# Editing a minibinder against the MGS-like domain of PurH

The target is the MGS-like domain of the bifunctional purine biosynthesis protein PurH from Burkholderia mallei.

Target sequence: MIKQALISVSDKTGIVDFAKALSALGVKLLSTGGTAKLLADAGLPVTEVADYTGFPEMLDGRVKTLHPKVHGGILARRDLPEHMQALEAHGIPTIDLLVVNLYPFVQTIAKDDCTLADAIENIDIGGPTMLRSAAKNHRDVTVVV

Starting binder: MKFISKYKGKTYTSYYDEKSKKFYVKIRDEDGNEIFEEIDSLEFAKMFLFMAENGENKEIILN

Modelled complex:
Amino acid sequence: MIKQALISVSDKTGIVDFAKALSALGVKLLSTGGTAKLLADAGLPVTEVADYTGFPEMLDGRVKTLHPKVHGGILARRDLPEHMQALEAHGIPTIDLLVVNLYPFVQTIAKDDCTLADAIENIDIGGPTMLRSAAKNHRDVTVVV
Amino acid sequence: MKFISKYKGKTYTSYYDEKSKKFYVKIRDEDGNEIFEEIDSLEFAKMFLFMAENGENKEIILN
Repeated sequence: MIKQALISVSDKTGIVDFAKALSALGVKLLSTGGTAKLLADAGLPVTEVADYTGFPEMLDGRVKTLHPKVHGGILARRDLPEHMQALEAHGIPTIDLLVVNLYPFVQTIAKDDCTLADAIENIDIGGPTMLRSAAKNHRDVTVVV
Repeated sequence: MKFISKYKGKTYTSYYDEKSKKFYVKIRDEDGNEIFEEIDSLEFAKMFLFMAENGENKEIILN
């Protein structure tokens, strides 16, 4: 059962309407950055990841979703009482749906005006790491990319 | 935004079309017959949640 979704997309096509429908069906929304602002501006009850974790986005955004409250919510096997007890003990809700776009690094560095500094800062860590956690727990987590 | 799922021998392809800015579902049966329908965002989300719980496979869709 999908109770909570984390939505963070670079391509925002259709995301407001989809998120609005999810919220109307009782799904709680987590988001970050421009996606969170877009959903909040549309009047949706969205929780920013920094507020969710209680840990601020740091290091120019390099650290925002790299937190046990995010990955614990993704990785916990819902069929294992030990896993679910660990989540409860640490106040970690499940994250059952992950809606993310992977940011393609190769396309960034192909641009004529891309500096080395631009290239380095556009290496996406959070998205791929969440996808790897979801793949490891594919029975309990639904992914849309 | 697109997902493909199978349920009771039928393949459901549900998506948002960027040009028309509308949601659609394509349903293909085992004989290859297909229908296309426009659906609203609520029906799309209901189908998505139903298929996530009951469908036979999940697919990652690239934008």

Every structure and binding outcome here is predicted from models of the target and binder together, and none is measured.

Candidate 1. What happens when the binder takes F23Y in its third strand, with A45L and E53D in its helix? Result: predicted affinity falls sharply. In the starting design, the first incumbent, binder F23 rests against target D17, A45 against target F18 and A21, and E53 hydrogen-bonds to the backbone of target M1. The candidate has no reliable pose, so its contacts are unknown. Leucine may crowd the alanine's space, and the shorter aspartate may miss the backbone.

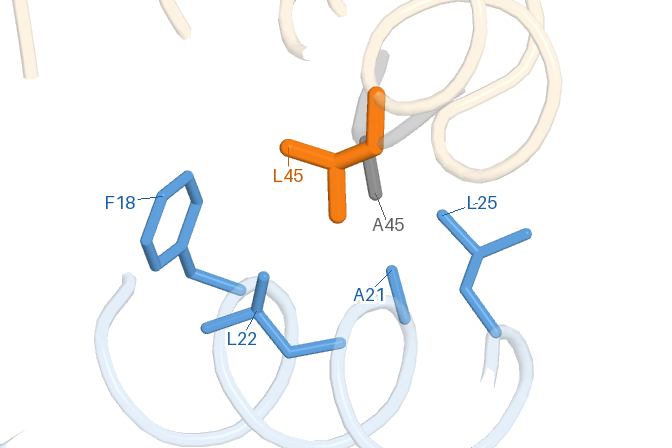
Binder edit A45L beside target F18, A21, L22 and L25, with the old side chain gray, the new one orange and target residues blue. Dashes in these pictures mark polar contacts in a single prediction; the description keeps to bonds found in a majority of the models.

Candidate 2. How do A45S and F48Y in the helix fare alongside I60Q in the fifth strand? Result: the candidate falls far below the incumbent in predicted affinity, and the model cannot place it with confidence. Binder F48 normally lies against target F18, L97, T142 and V144, and I60 against target V143 and V145. All three edits, A45S included, bring polar groups to largely greasy surfaces, where shedding water may be costly.

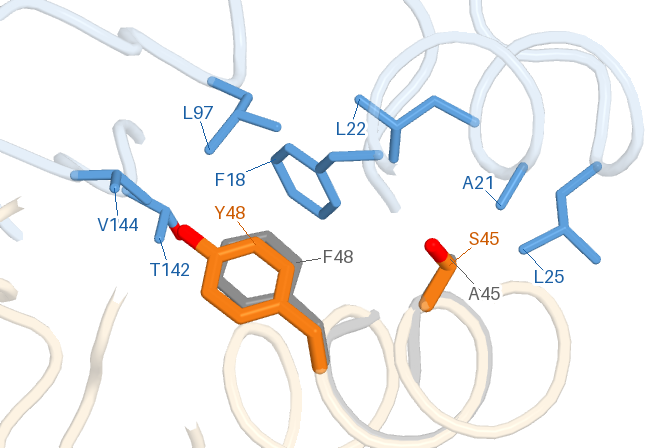
Binder edits F48Y and A45S, with target F18, A21, L97, T142 and V144.

Candidate 3. What follows from the loop edit E18N and the helix edit L49Y? Result: a steep fall in predicted affinity, with no dependable pose. The incumbent's E18 touches target T13, while its L49 nestles among target I2, L22, L25 and V27. That aliphatic cluster plausibly suits leucine better than a long, rigid ring with a hydroxyl, although E18N may also contribute.

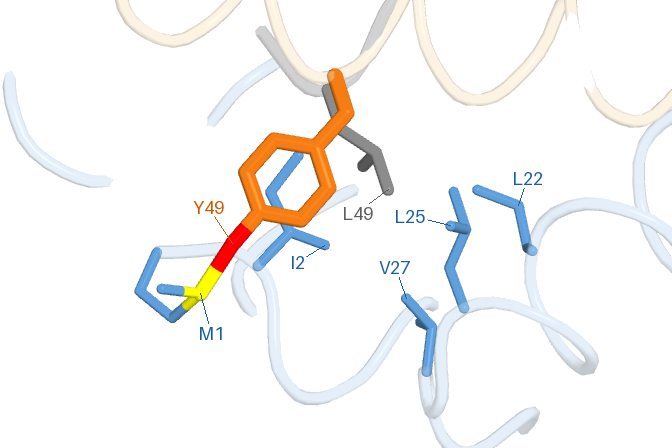
Binder edit L49Y, with target I2, L22, L25 and V27.

Candidate 4. What do A45W, E53N and the loop edit K58Y do together? Result: predicted affinity again falls a long way, and the binding position becomes uncertain. Tryptophan probably needs more room than target F18 and A21 leave for the binder's alanine. Asparagine may lose the hydrogen bond that binder E53 makes, while the original K58 only grazes target H138, R139 and T142.

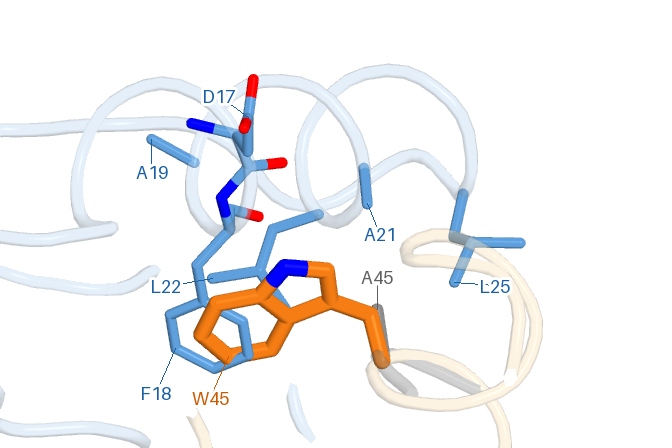
Binder edit A45W, laid onto the earlier design's pose, with target F18, A21, L22 and L25.

Candidate 5. Where does pairing F23L with E53D lead? Result: predicted affinity falls heavily, and no convincing complex emerges. Leucine removes the binder ring that meets target D17. Aspartate keeps the charge of binder E53 but is one carbon shorter. Every shortening of that residue so far accompanies a large loss, which suggests that reach matters, though other edits always come with it.

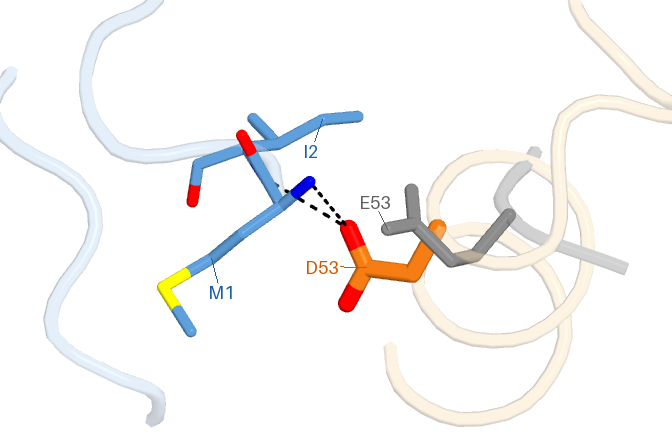
Binder edit E53D, with target M1 and I2.

Candidate 6. What comes of K6Y in the first strand and L62Q in the fifth? Result: predicted affinity rises, and this candidate becomes the incumbent. Binder position 6 has no lasting target contact before or after. L62 leans on target V145, whereas Q62 only brushes it and target D11. Elsewhere, binder F3 gains contact with target F18 and V144, and binder Y16 forms a hydrogen bond to target D17, while binder F23 leaves target D17 and binder I60 leaves target V143. The gain may come from this resettling, and neither edit can take sole credit.

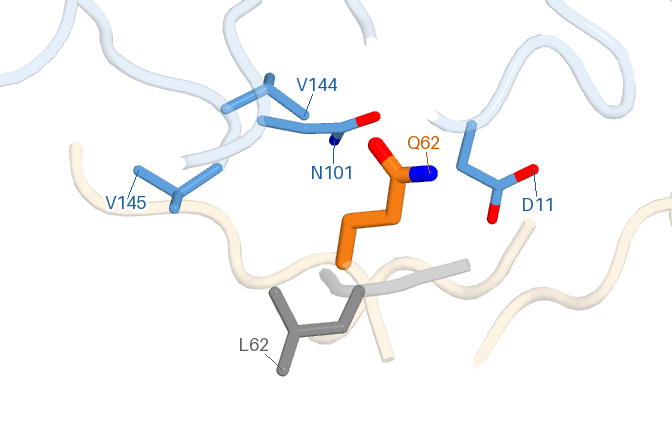
Binder edit L62Q, with the old binder laid onto the new pose, beside target D11, N101, V144 and V145.

Candidate 7. With K6Y and L62Q carried forward, how do the strand edits F3W and I61V perform? Result: predicted affinity falls, so the incumbent stays. Binder W3 meets target F18 and V144 just as F3 does. V61 makes a backbone hydrogen bond with target V145, which I61 hardly reaches, and binder L42 picks up target A21. These contacts do not explain the loss.

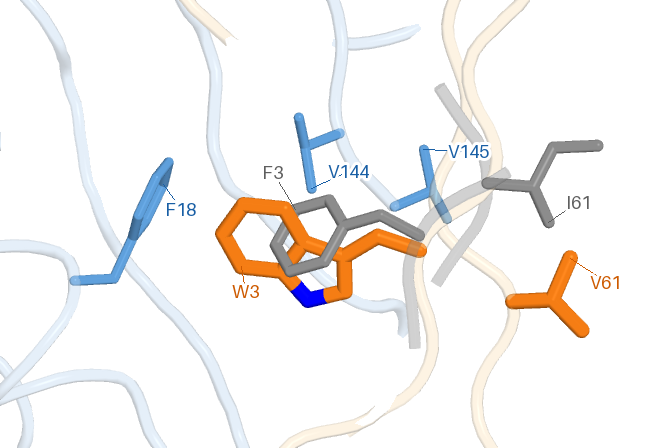
Binder edits F3W and I61V, with target F18, V144 and V145.

Candidate 8. What is the effect of K21R in the third strand with K58Y? Result: predicted affinity is essentially unchanged, and neither edit is kept. Binder R21 forms a salt bridge with target D17, which K21 only skims, and binder Y58 settles against target T142, where lysine makes slight contact. New contacts need not bring a net gain, perhaps because they must compete with water. The tolerance of K58Y here also points suspicion toward the other edits in candidate 4.

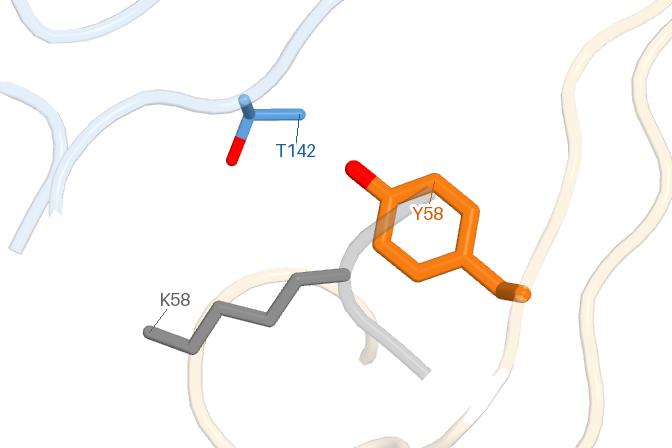
Binder edit K58Y, with the old binder laid onto the new pose, beside target T142.

Candidate 9. How does the helix respond to F48T and L49W? Result: predicted affinity falls drastically, leaving no trustworthy pose. Threonine cannot cover the surface that binder F48 spans across target F18, L97 and V144. Tryptophan may overfill the site of binder L49 among target I2, L22, L25 and V27. Extra bulk at one position seems unable to replace bulk lost next door.

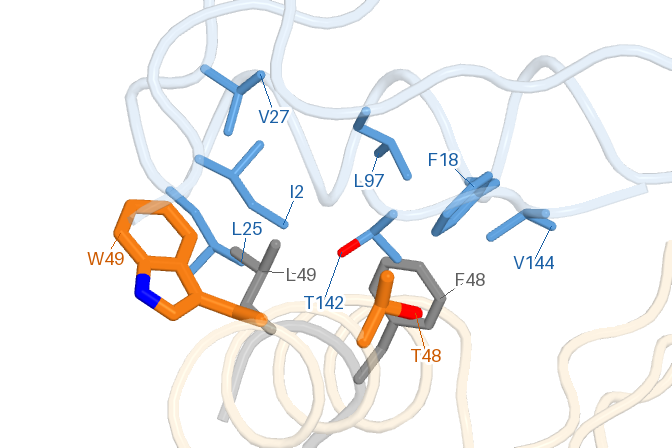
Binder edits L49W and F48T, with target I2, F18, L25, V27, L97 and V144.

Candidate 10. What if the binder carries L49E and K58R? Result: there is a large fall in predicted affinity, and the model finds no secure placement. K58R preserves the charge of a binder residue that only grazes target R139 and T142. L49E is the likelier cause, since it would put a carboxylate into the target's hydrophobic cluster around L22 and L25.

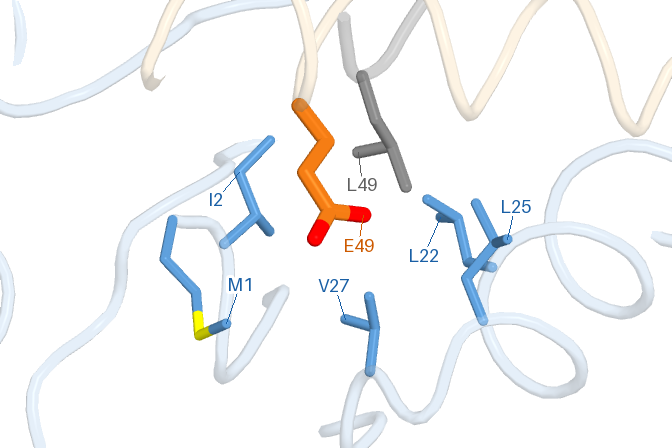
Binder edit L49E, with target I2, L22, L25 and V27.

Candidate 11. How do E18D and the helix edit S41N compare with the incumbent? Result: predicted affinity falls. Binder D18 keeps the contact with target T13. Like serine, N41 lies against target D17, and it adds a hydrogen bond to that residue's backbone and contact with target A21. Binder Q62 also gains target N101 and V145, but binder F3 loses target F18 and V144. That lost aromatic packing may outweigh the additions.

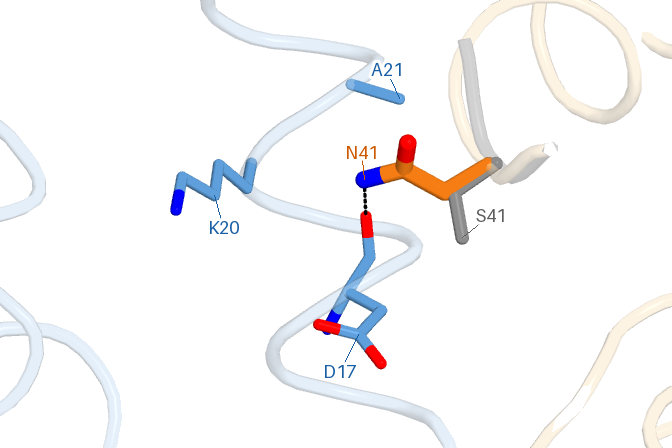
Binder edit S41N, with target D17, K20 and A21.

Candidate 12. What do A52V, E53L and I60L bring? Result: predicted affinity falls far, and the pose is unresolved. In the incumbent, binder A52 sits against target T142, E53 touches target M1 and hydrogen-bonds to the backbone of target I2, and I60 lightly meets target V145. Leucine's side chain cannot make that hydrogen bond, valine may crowd the alanine's site, and replacing isoleucine may weaken the strand. Their effects cannot be separated.

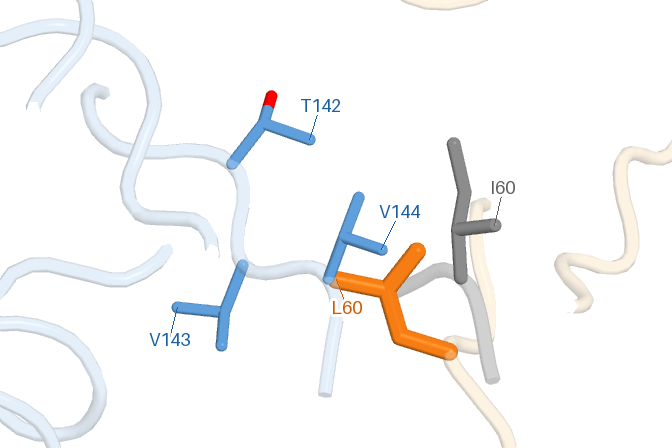
Binder edit I60L, with target T142, V143 and V144.

Candidate 13. How does Y16L in the second strand work with L49R? Result: the pair brings a severe fall in predicted affinity, with no credible docking. Binder Y16 covers target G14 and D17 and hydrogen-bonds to the latter, and leucine has no hydroxyl to offer. Arginine would bring charge into the greasy site of binder L49. Both large rings and both charges now accompany losses there, suggesting a need for moderate size and nonpolar character.

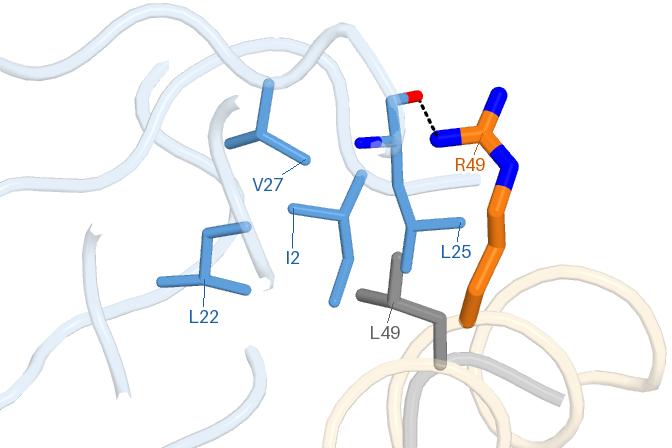
Binder edit L49R, with target I2, L22, L25 and V27.

Candidate 14. What happens when F3W is combined with I35T in the fourth strand and E59V in the fifth? Result: predicted affinity rises greatly, and all three edits pass into the new incumbent. Binder W3 retains target F18 and V144 and now reaches V99 too. Binder position 35 stays clear of the target, while V59 brushes target V143 and V145, where E59 brushes only V143. Binder K58 closes onto target R139, V141 and T142, although binder M1 loses target F18. Valine favors strands and may steady this edge of the binder. Since F3W also appears in the losing candidate 7, the credit belongs to the combination.

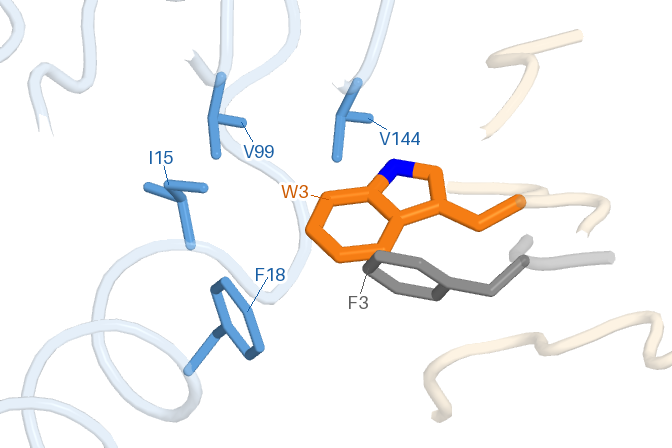
Binder edit F3W, with target I15, F18, V99 and V144.

Candidate 15. How does this incumbent take L42D in the helix with Q62K? Result: predicted affinity falls sharply. Binder L42 rests on target L25, but D42 only grazes target A21. In this incumbent, binder Q62 hydrogen-bonds to target N101 and to the backbones of V100 and V144. K62 loses those bonds, keeping only its packing and backbone bond with target V145. Binder W3 also loses target V99, and binder K58 loses target R139 and V141. Glutamine's amide both donates and accepts hydrogen bonds, which probably suits this site better than lysine's donor-only tip.

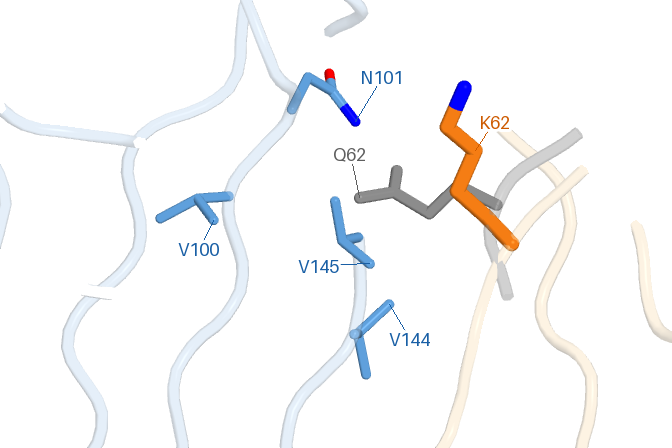
Binder edit Q62K, with target V100, N101, V144 and V145.

Candidate 16. What results from K46L, F48K and Q62M? Result: predicted affinity falls steeply, and the complex cannot be modelled with confidence. K46L alters a binder contact with target L25, and F48K swaps the ring lying on target F18, L97 and V144 for a charged chain. Methionine roughly matches the length of binder Q62 but lacks its amide. The last two edits look the most damaging, though neither is tested alone.

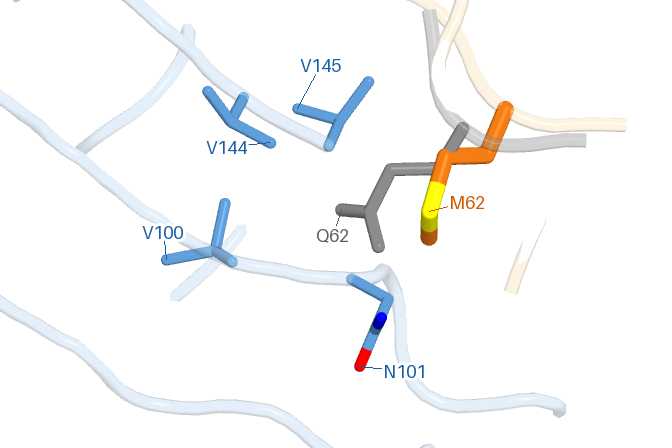
Binder edit Q62M, with target V100, N101, V144 and V145.

The best design overall is candidate 14, which carries F3W, K6Y, I35T, E59V and L62Q. Its predicted affinity is far above that of the start, and its interface is modelled with confidence.

Final binder: MKWISYYKGKTYTSYYDEKSKKFYVKIRDEDGNETFEEIDSLEFAKMFLFMAENGENKVIIQN

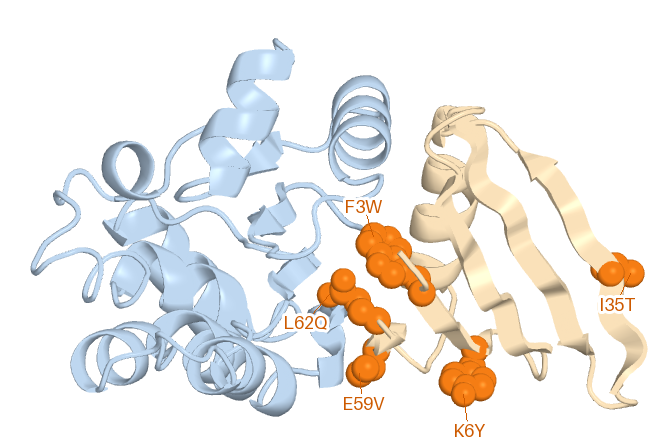
The whole final complex, with the target pale blue, the binder pale orange and the side chains that differ from the start as orange spheres.

For this target, the predictions favor a hydrophobic core with well-placed hydrogen bonds around it. Aromatic binder residues W3, F44 and F48 gather on target F18, with W3 reaching target V99 and V144 and F48 reaching L97 and V144. Binder L49 suits target I2, L22 and L25, and binder L42 adds cover on L25. Small alanines at binder positions 45 and 52 fit against target A21 and T142.

Around that core, the models favor binder Y16 for bonding to target D17, the full length of binder E53 for reaching the backbone of target I2, and the amide of binder Q62 near target V100, N101 and V144. Binder K58, I60 and Q62 pair through their backbones with the target strand at V143 and V145. Since every candidate combines edits, single-position preferences remain inferences. The predictions argue against charge at binder positions 42, 48 and 49, large rings at 49, bulk or polarity at 45, shortening E53, and trading core packing for extra polar contacts at the rim.